Q: What chemical problem does this site on a DUF1844 domain-containing protein from Planctomycetota pose?

A: It is a mostly helical surface mixing greasy side chains with charges of both signs, so a binder must cover the former without stranding the latter. All structures and outcomes here are computed, not measured.

Q: The target is: MSETEATILSRLVDPETPTLSEEAARSILAMRFSADDEATMHVLLDKANAGTITPDEQEVADTYERIGHMLALMQSKARLSLKDSPSAA

The starting binder, a nanobody, is: QVQLQESGGGLVQPGGSLRLSCAASGFTSFINVMGWFRQAPGKEREFVAASVWLDGATNYADSVKGRFTISTDNAKNTVYLQMNSLNSGDTAVYYCAAAWYRGSPADDEDDYNYWGQGTQVTVSS

Co-folded model of the target and the binder:
């Protein structure tokens, strides 16, 4: 993921500002990639490590990285939003 | 495949300290959680500590809370476990583990995608 994309995502999500409701934060913490997406990620990771990944496959891997980073930022915000609540997902 | 390499294990006296390191190599772009587990002789592997890579959120087993500290060095793709006030119950093989995007610093070994080979820690008087 490019430095510009990372910076834009950080400003968009604003993970250090704990403004999510308890319900929204719990829903966000429950989000995971599907089993099919994880299987795709495994294949791409193996190809990247073997040096056999194609340009098209690299674009798919970059897409997973961008979406994964956005999810991580949202989940950071979610955990912070629950910090003063005793229930965490 | 992602490869995890632990180091820093050894023999230490009760009350002593050790710092374990775990370096991740290979394609690490999907990893967001790093953890430590341990297995004593004749026992099942148990959770020790975990950290979320992005924001440093942590989780500790009750048996190590206040004595052990997990930390990360993002520039080196490395996670550390500082172990203080060691006692004989801490004797075990310590395993580093890594997981893809998880909402919390997971304490369930089934959530982890990659495992190191382990490093022995022995606490003896």
């Amino acid at each position: 993921m490019s430095e510009t994309e990372a910076t834009i995502l950080s400003r968009l999500v604003d993970p250090e500002t704990p403004t999510l409701s308890e319900e929204a934060a719990r829903s966000i913490l429950a989000m995971r990639f599907s089993a099919d997406d994880e299987a795709t990620m495994h294949v791409l990771l193996d190809k990247a490590n073997a040096g056999t990944i194609t340009p098209d496959e690299q674009e798919v891997a970059d897409t997973y990285e961008r979406i994964g980073h956005m999810l991580a930022l949202m989940q950071s915000k979610a955990r912070l939003s629950l910090k003063d609540s005793p229930s965490a997902a | 495949q992602v490869q995890l390499q632990e180091s820093g294990g050894g023999l230490v006296q009760p009350g002593g300290s050790l710092r374990l390191s775990c370096a991740a190599s290979g394609f690490t772009s999907f990893i967001n959680v790093m953890g430590w587990f341990r297995q004593a002789p004749g026992k099942e592997r148990e959770f020790v500590a975990a950290s979320v890579w992005l924001d440093g959120a942590t989780n500790y087993a009750d048996s190590v809370k206040g004595r052990f500290t997990i930390s990360t060095d993002n520039a080196k793709n490395t996670v550390y476990l500082q172990m203080n006030s060691l006692n004989s119950g801490d004797t075990a093989v310590y395993y580093c583990a890594a997981a893809w995007y998880r909402g919390s610093p997971a304490d369930d070994e089934d959530d982890y995608n990659y495992w190191g080979q382990g490093t022995q820690v022995t606490v003896s008087s």

How are residues identified?

A: Numbering is sequential along each chain, not by an antibody scheme. Substitutions are always in the binder, and the residues they touch belong to the target.

Q: Tyr114, in CDR3, grazes target His42 and Leu45. Does Tyr114→Leu favour complex formation?

A: It is predicted to, and becomes the running best. Leucine grazes the same pair, while hydrogen bonding to target Asn49 passes from binder Gln1 to Gln3. These contacts don't clearly explain the gain.

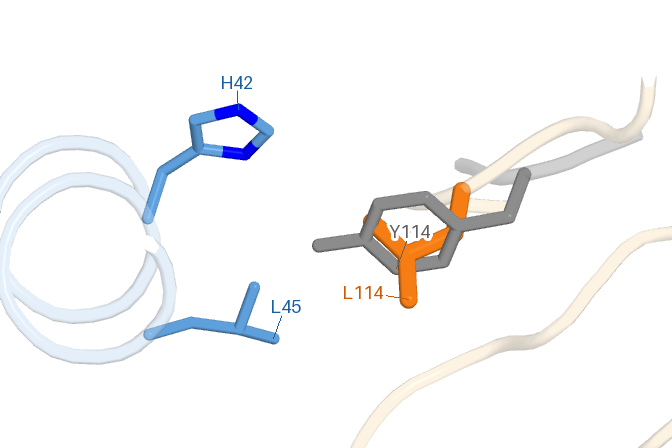
Tyr114→Leu beside target His42 and Leu45, with the old side chain gray, the new orange and target residues blue. Here and below, any dashes link polar atoms that lie close in one sampled model; the text counts only contacts that most of the models share.

Q: Asp55, in CDR2, hydrogen-bonds to target Ser76 and salt-bridges Arg79. Is binding preserved with Asp55→Ser?

A: No, predicted binding falls sharply. The pose shifts and serine rests on Leu73, with both polar links gone. The carboxylate probably anchors this loop.

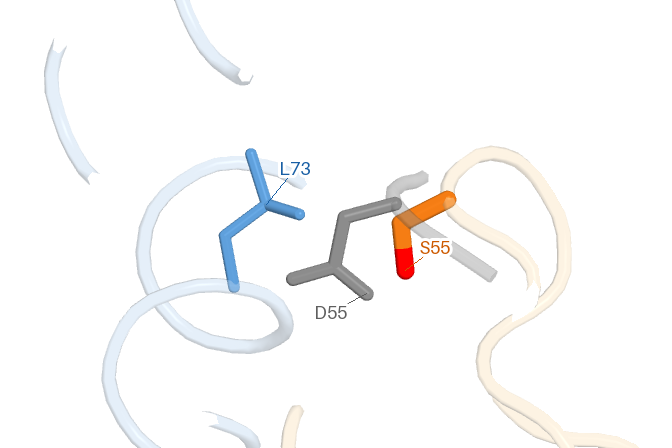
Asp55→Ser near target Leu73, with the old binder laid onto the new pose.

Q: In CDR3, Trp100 packs on target Met41, His42 and Leu45; Ser104 brushes Leu29 and Arg79, and Asn113 brushes Glu38 and His42. What happens with Trp100→Phe, Ser104→Gly and Asn113→His?

A: Predicted binding gets much weaker. In a shifted pose, Phe100 trades Leu45 for Glu38, Gly104's backbone bonds to Gln75, and His113 meets His42. Binder Phe27 loses Leu45 and Ala48, which may matter, but no single substitution can be blamed.

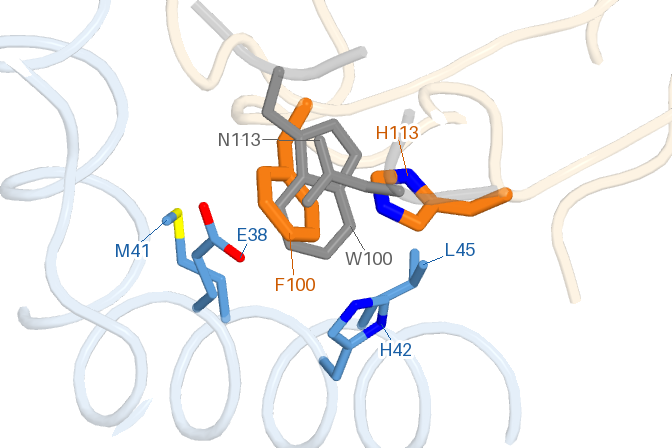
Trp100→Phe and Asn113→His with target Glu38, Met41, His42 and Leu45.

Q: Phe30, in CDR1, lies against target Met41 and Tyr64. Does Phe30→Ile outperform the running best?

A: It underperforms badly in the prediction. Isoleucine keeps only Met41, and binder Phe27 loses Ala48 and Asn49. A shorter, branched side chain seems unable to span this patch.

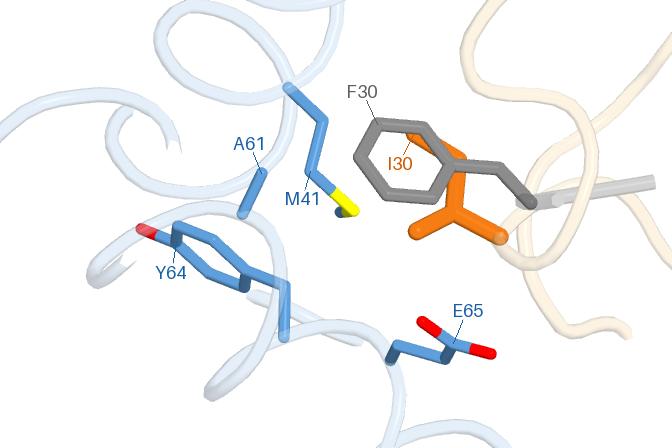
Phe30→Ile with target Met41, Ala61, Tyr64 and Glu65.

Q: Leu54, in CDR2, covers target Ala72 and Leu73. Would Leu54→Gln tighten or loosen the grip?

A: Loosen it greatly, as modelled. Glutamine retains only Ala72; its polar amide is probably a poor cover for this greasy spot.

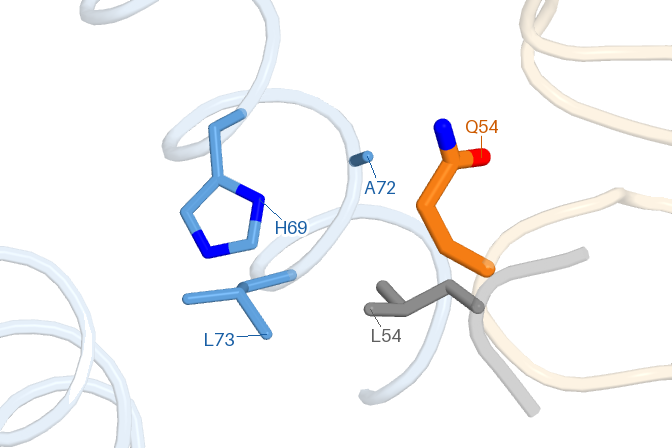
Leu54→Gln with target His69, Ala72 and Leu73.

Q: Gly103, in CDR3, makes backbone hydrogen bonds to target Gln75 and Arg79. Is binding preserved, improved or reduced following Gly103→Arg?

A: Greatly reduced, by prediction. Arginine reaches Leu29 and bonds to its backbone, but both original bonds vanish. The long side chain may displace the loop.

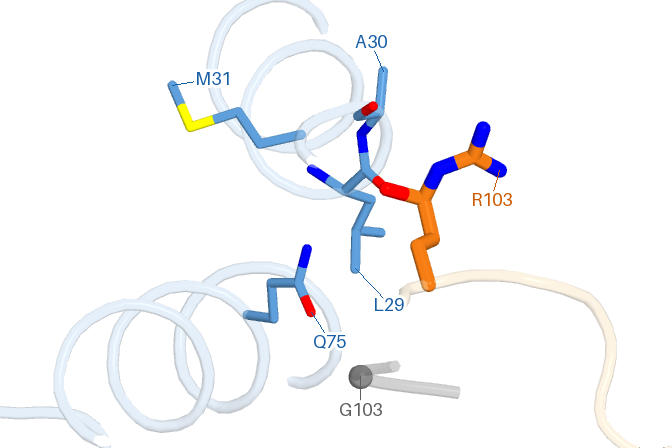
Gly103→Arg near target Leu29 and Gln75, with the old binder laid onto the new pose.

Q: Gly26, in CDR1, lightly touches target Asn49. Is complex formation favoured by Gly26→Arg?

A: It is predicted to be disfavoured. Arginine touches Asn49 just as lightly, so the contacts leave the loss unexplained.

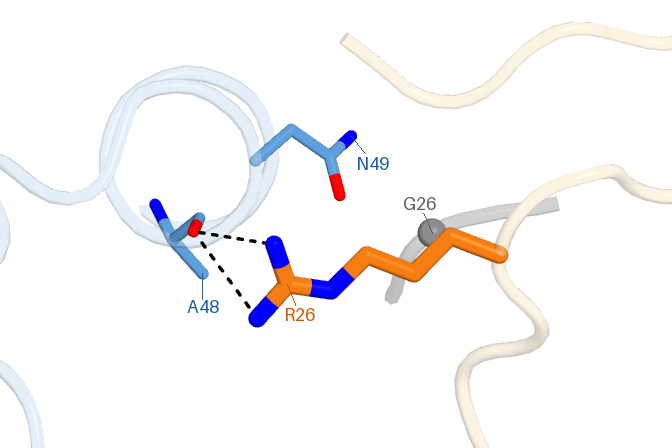
Gly26→Arg beside target Ala48 and Asn49.

Q: Tyr101, in CDR3, packs on target Phe33, Met41, Glu65 and Gly68. Is binding preserved if Tyr101→Phe joins Gly26→Leu, by Asn49, and Phe30→Leu, on Met41 and Tyr64?

A: No, computed binding is reduced. Leu26 takes over Leu45 and Ala48 from binder Phe27, Leu30 meets Tyr64 and Glu65, and Phe101 moves to Gly68, His69 and Ala72. Both leave Met41, a possible cost, though the effects can't be separated.

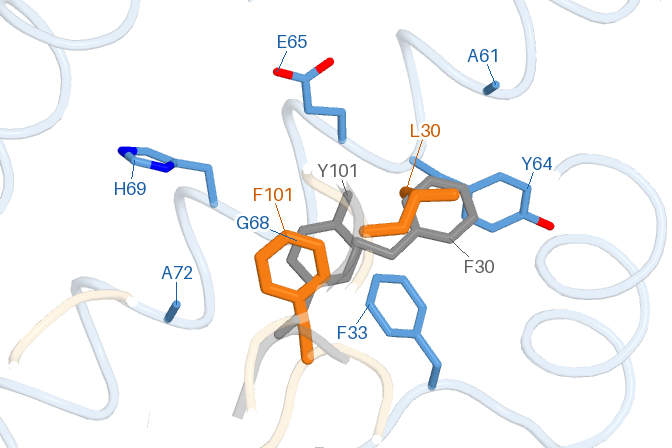
Tyr101→Phe and Phe30→Leu with target Phe33, Tyr64, Glu65, Gly68, His69 and Ala72.

Q: What happens if that ring, spanning target Phe33 to Gly68, is replaced through Tyr101→Asp alone?

A: Predicted binding weakens drastically. Aspartate keeps Phe33 but loses the other contacts and sits against Glu38. Lost packing and like-charge repulsion probably combine.

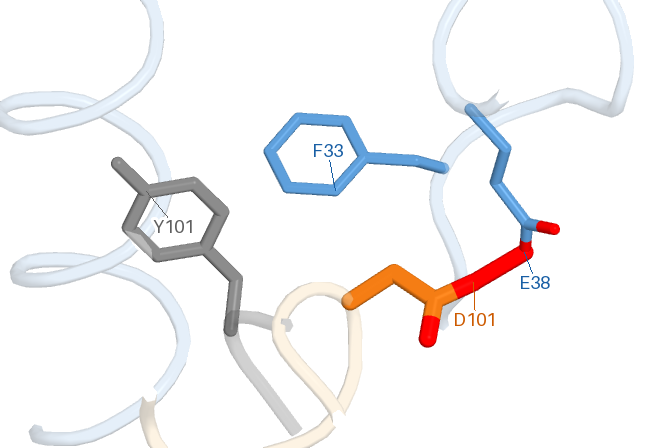
Tyr101→Asp near target Phe33 and Glu38, with the old binder laid onto the new pose.

Q: Trp100 still covers target Met41, His42 and Leu45, Gly103 bonds to Gln75 and Arg79, and Asn113 skims Glu38 and His42. Do Trp100→Phe, Gly103→Pro and Asn113→His together outperform the running best?

A: They do in the prediction, and all are carried forward. Phe100 keeps tryptophan's partners, Pro103 packs on Leu29 while retaining the Arg79 bond, and His113 hydrogen-bonds to Glu38. The same substitutions at 100 and 113 fared poorly alongside Ser104→Gly, so context matters. Proline may steady the loop, but it is never tested alone.

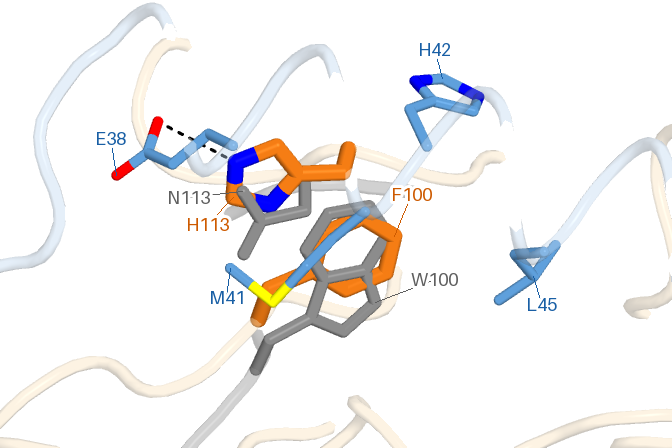
Trp100→Phe and Asn113→His with target Glu38, Met41, His42 and Leu45.

Q: Arg102, in CDR3, salt-bridges target Glu38 but lies near the like-charged Arg32. Would Arg102→Lys tighten or loosen the grip?

A: Neither, the prediction suggests, so arginine stays. Lysine keeps the salt bridge, and either positive group appears to serve.

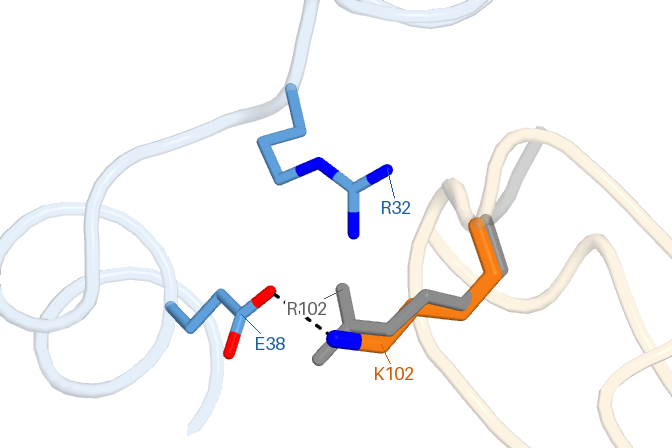
Arg102→Lys with target Arg32 and Glu38.

Q: Gly26 skims target Asn49, Phe100 covers Met41, His42 and Leu45, and Pro103 meets Leu29 and Arg79. How does binding fare following Gly26→His, Phe100→Lys and Pro103→Thr?

A: It is predicted to be heavily reduced. The pose shifts, His26 finds no steady partner, and Lys100 only grazes Leu45. Thr103 gains Leu71, Ala72 and a bond to Gln75, apparently too little to offset the lost aromatic packing, though the causes are entangled.

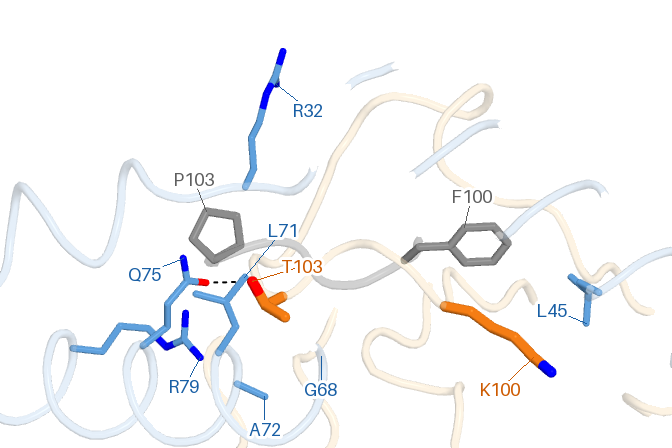
Pro103→Thr and Phe100→Lys with target Leu45, Leu71, Ala72, Gln75 and Arg79.

Q: Ser104 now just brushes target Arg79. Does Ser104→Gly by itself favour complex formation?

A: It is computed to disfavour it. The contact is unchanged and offers no explanation; glycine may make the loop floppier. This could also account for part of the earlier loss involving Gly104.

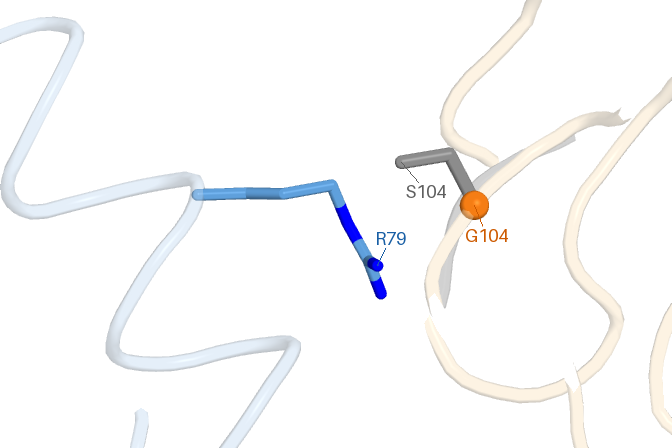
Ser104→Gly beside target Arg79.

Q: Asp111, in CDR3, salt-bridges target Arg32. Is binding preserved with Asp111→Arg?

A: No, it drops steeply in the model. Arginine now faces Arg32, and binder Tyr101 slips off Met41 and Gly68. Turning attraction into repulsion likely disturbs the whole loop.

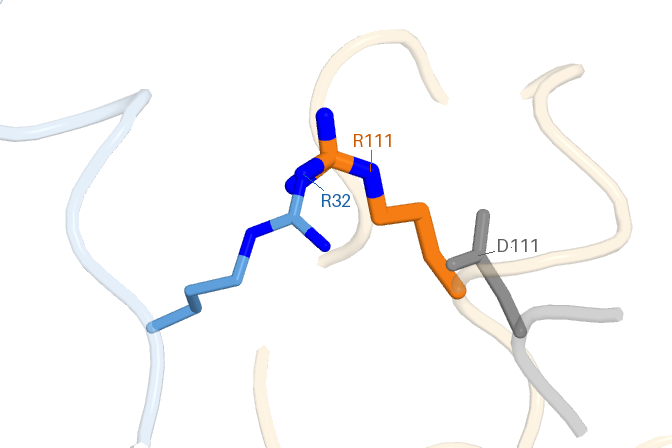
Asp111→Arg with target Arg32.

Q: Leu54 rests on target Ala72 and Leu73, Tyr101 on Phe33, Met41 and Gly68, and Pro103 on Leu29. What happens with Leu54→Val, Tyr101→Lys and Pro103→Tyr?

A: Predicted binding is far weaker. No reliable arrangement of the complex emerges, so new contacts can't be read. Altering three packing positions at once may be too disruptive.

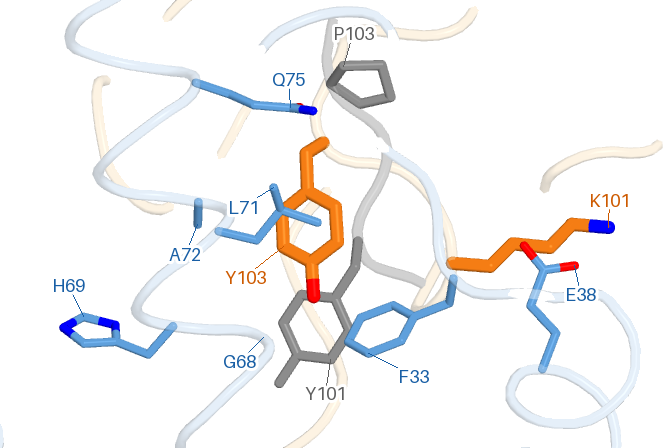
Pro103→Tyr and Tyr101→Lys with target Phe33, Glu38, Gly68, Ala72 and Gln75.

Q: Ser29, in CDR1, touches target Glu65. Does Ser29→Lys outperform the running best when combined with Leu54→Ile, on Ala72 and Leu73, and Tyr101→Met, on Phe33, Met41 and Gly68?

A: It falls far short in the prediction. Lys29 salt-bridges Asp62 and Glu65, Ile54 adds His69, and Met101 keeps tyrosine's partners. However, binder Phe30 and Leu114 lose Leu45, and Phe100 loses Met41. New salt bridges seemingly don't repay weaker central packing.

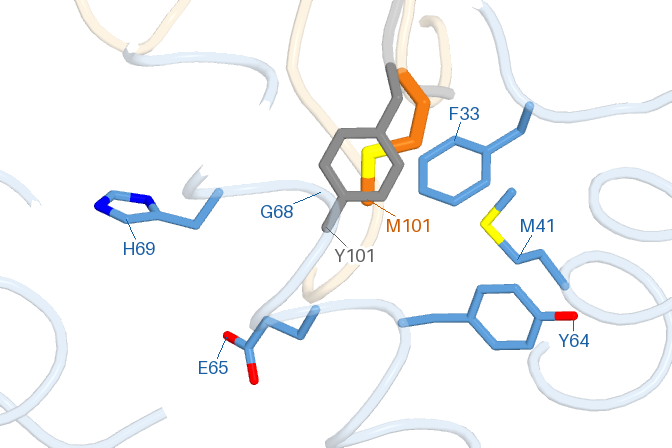
Tyr101→Met with target Phe33, Met41 and Gly68.

Q: Tyr101 covers target Phe33, Met41 and Gly68, Arg102 pairs with Glu38, and Pro103 meets Leu29 and Arg79. Would Tyr101→Phe, Arg102→Phe and Pro103→Leu tighten or loosen the grip?

A: They are expected to loosen it greatly. Phe101 shifts to Glu38, Met41 and His42, Phe102 has no lasting contact, and Leu103 only skims Gln75 and Arg79. The missing salt bridge is one plausible contributor.

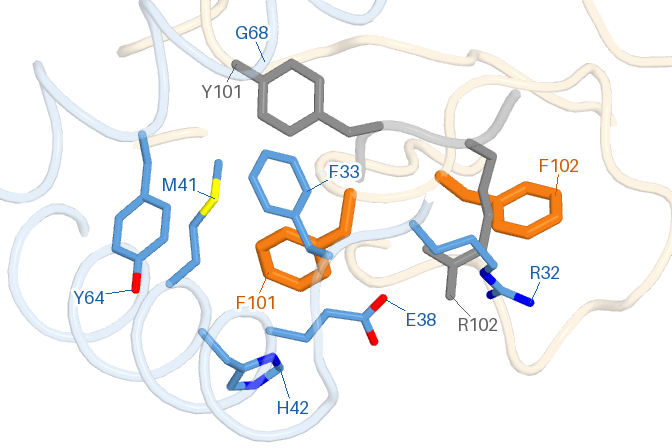
Tyr101→Phe and Arg102→Phe with target Arg32, Phe33, Glu38, Met41 and His42.

Q: Phe30 now nestles among target Met41, Leu44, Leu45, Ala61 and Tyr64; Leu54 covers Ala72 and Leu73, and Pro103 meets Leu29 and Arg79. Is binding preserved, improved or reduced following Phe30→Tyr, Leu54→Phe and Pro103→Gln?

A: Much reduced, as computed. In a shifted pose, Tyr30 hydrogen-bonds to Gln58 and Asp62 but leaves Met41, Leu44 and Tyr64. Phe54 moves to His69, and Gln103 packs on Leu71 and Ala72. The hydroxyl may draw the ring from its greasy seat, though nothing isolates that.

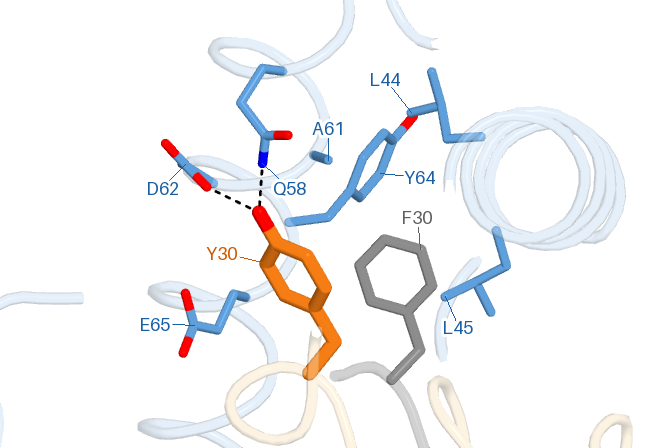
Phe30→Tyr with target Leu44, Leu45, Gln58, Ala61, Asp62, Tyr64 and Glu65.

Q: Which design is best overall?

A: The one carrying Trp100→Phe, Gly103→Pro, Asn113→His and Tyr114→Leu. It is predicted to bind far better than the start, with moderate confidence in its interface.

Its sequence is: QVQLQESGGGLVQPGGSLRLSCAASGFTSFINVMGWFRQAPGKEREFVAASVWLDGATNYADSVKGRFTISTDNAKNTVYLQMNSLNSGDTAVYYCAAAFYRPSPADDEDDYHLWGQGTQVTVSS

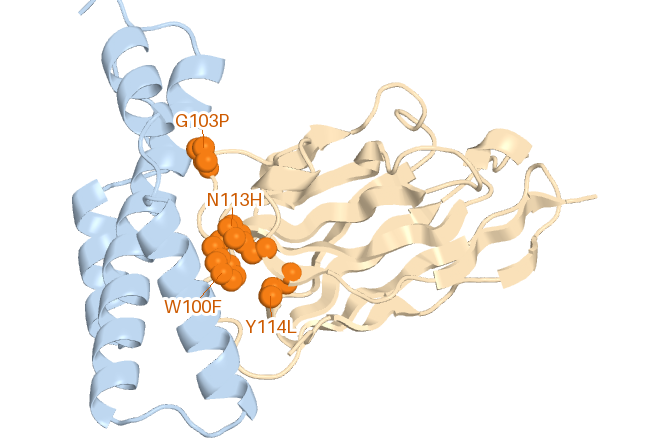
The final complex, with the target pale blue, the binder pale orange and side chains differing from the start as orange spheres.

Q: What does this target want from a binder?

A: The predictions favour aromatic cover for the target's patch around Met41 and Leu45, supplied by binder Phe27, Phe30, Phe100 and Tyr101, with Leu114 alongside. Binder Leu54 suits the neighbouring target Ala72 and Leu73.

Around that packing, they favour matched charges: binder Asp55 against target Arg79, Asp111 against Arg32, and arginine or lysine at 102 against Glu38, which binder His113 also hydrogen-bonds. In the binder's loops, they prefer Gly26, Ser104 and a compact residue at 103 that keeps its backbone bond to target Arg79, with proline in the best design.

They disfavour polar or charged replacements at the packing positions, like charges face to face, and new peripheral contacts gained at the expense of the hydrophobic centre.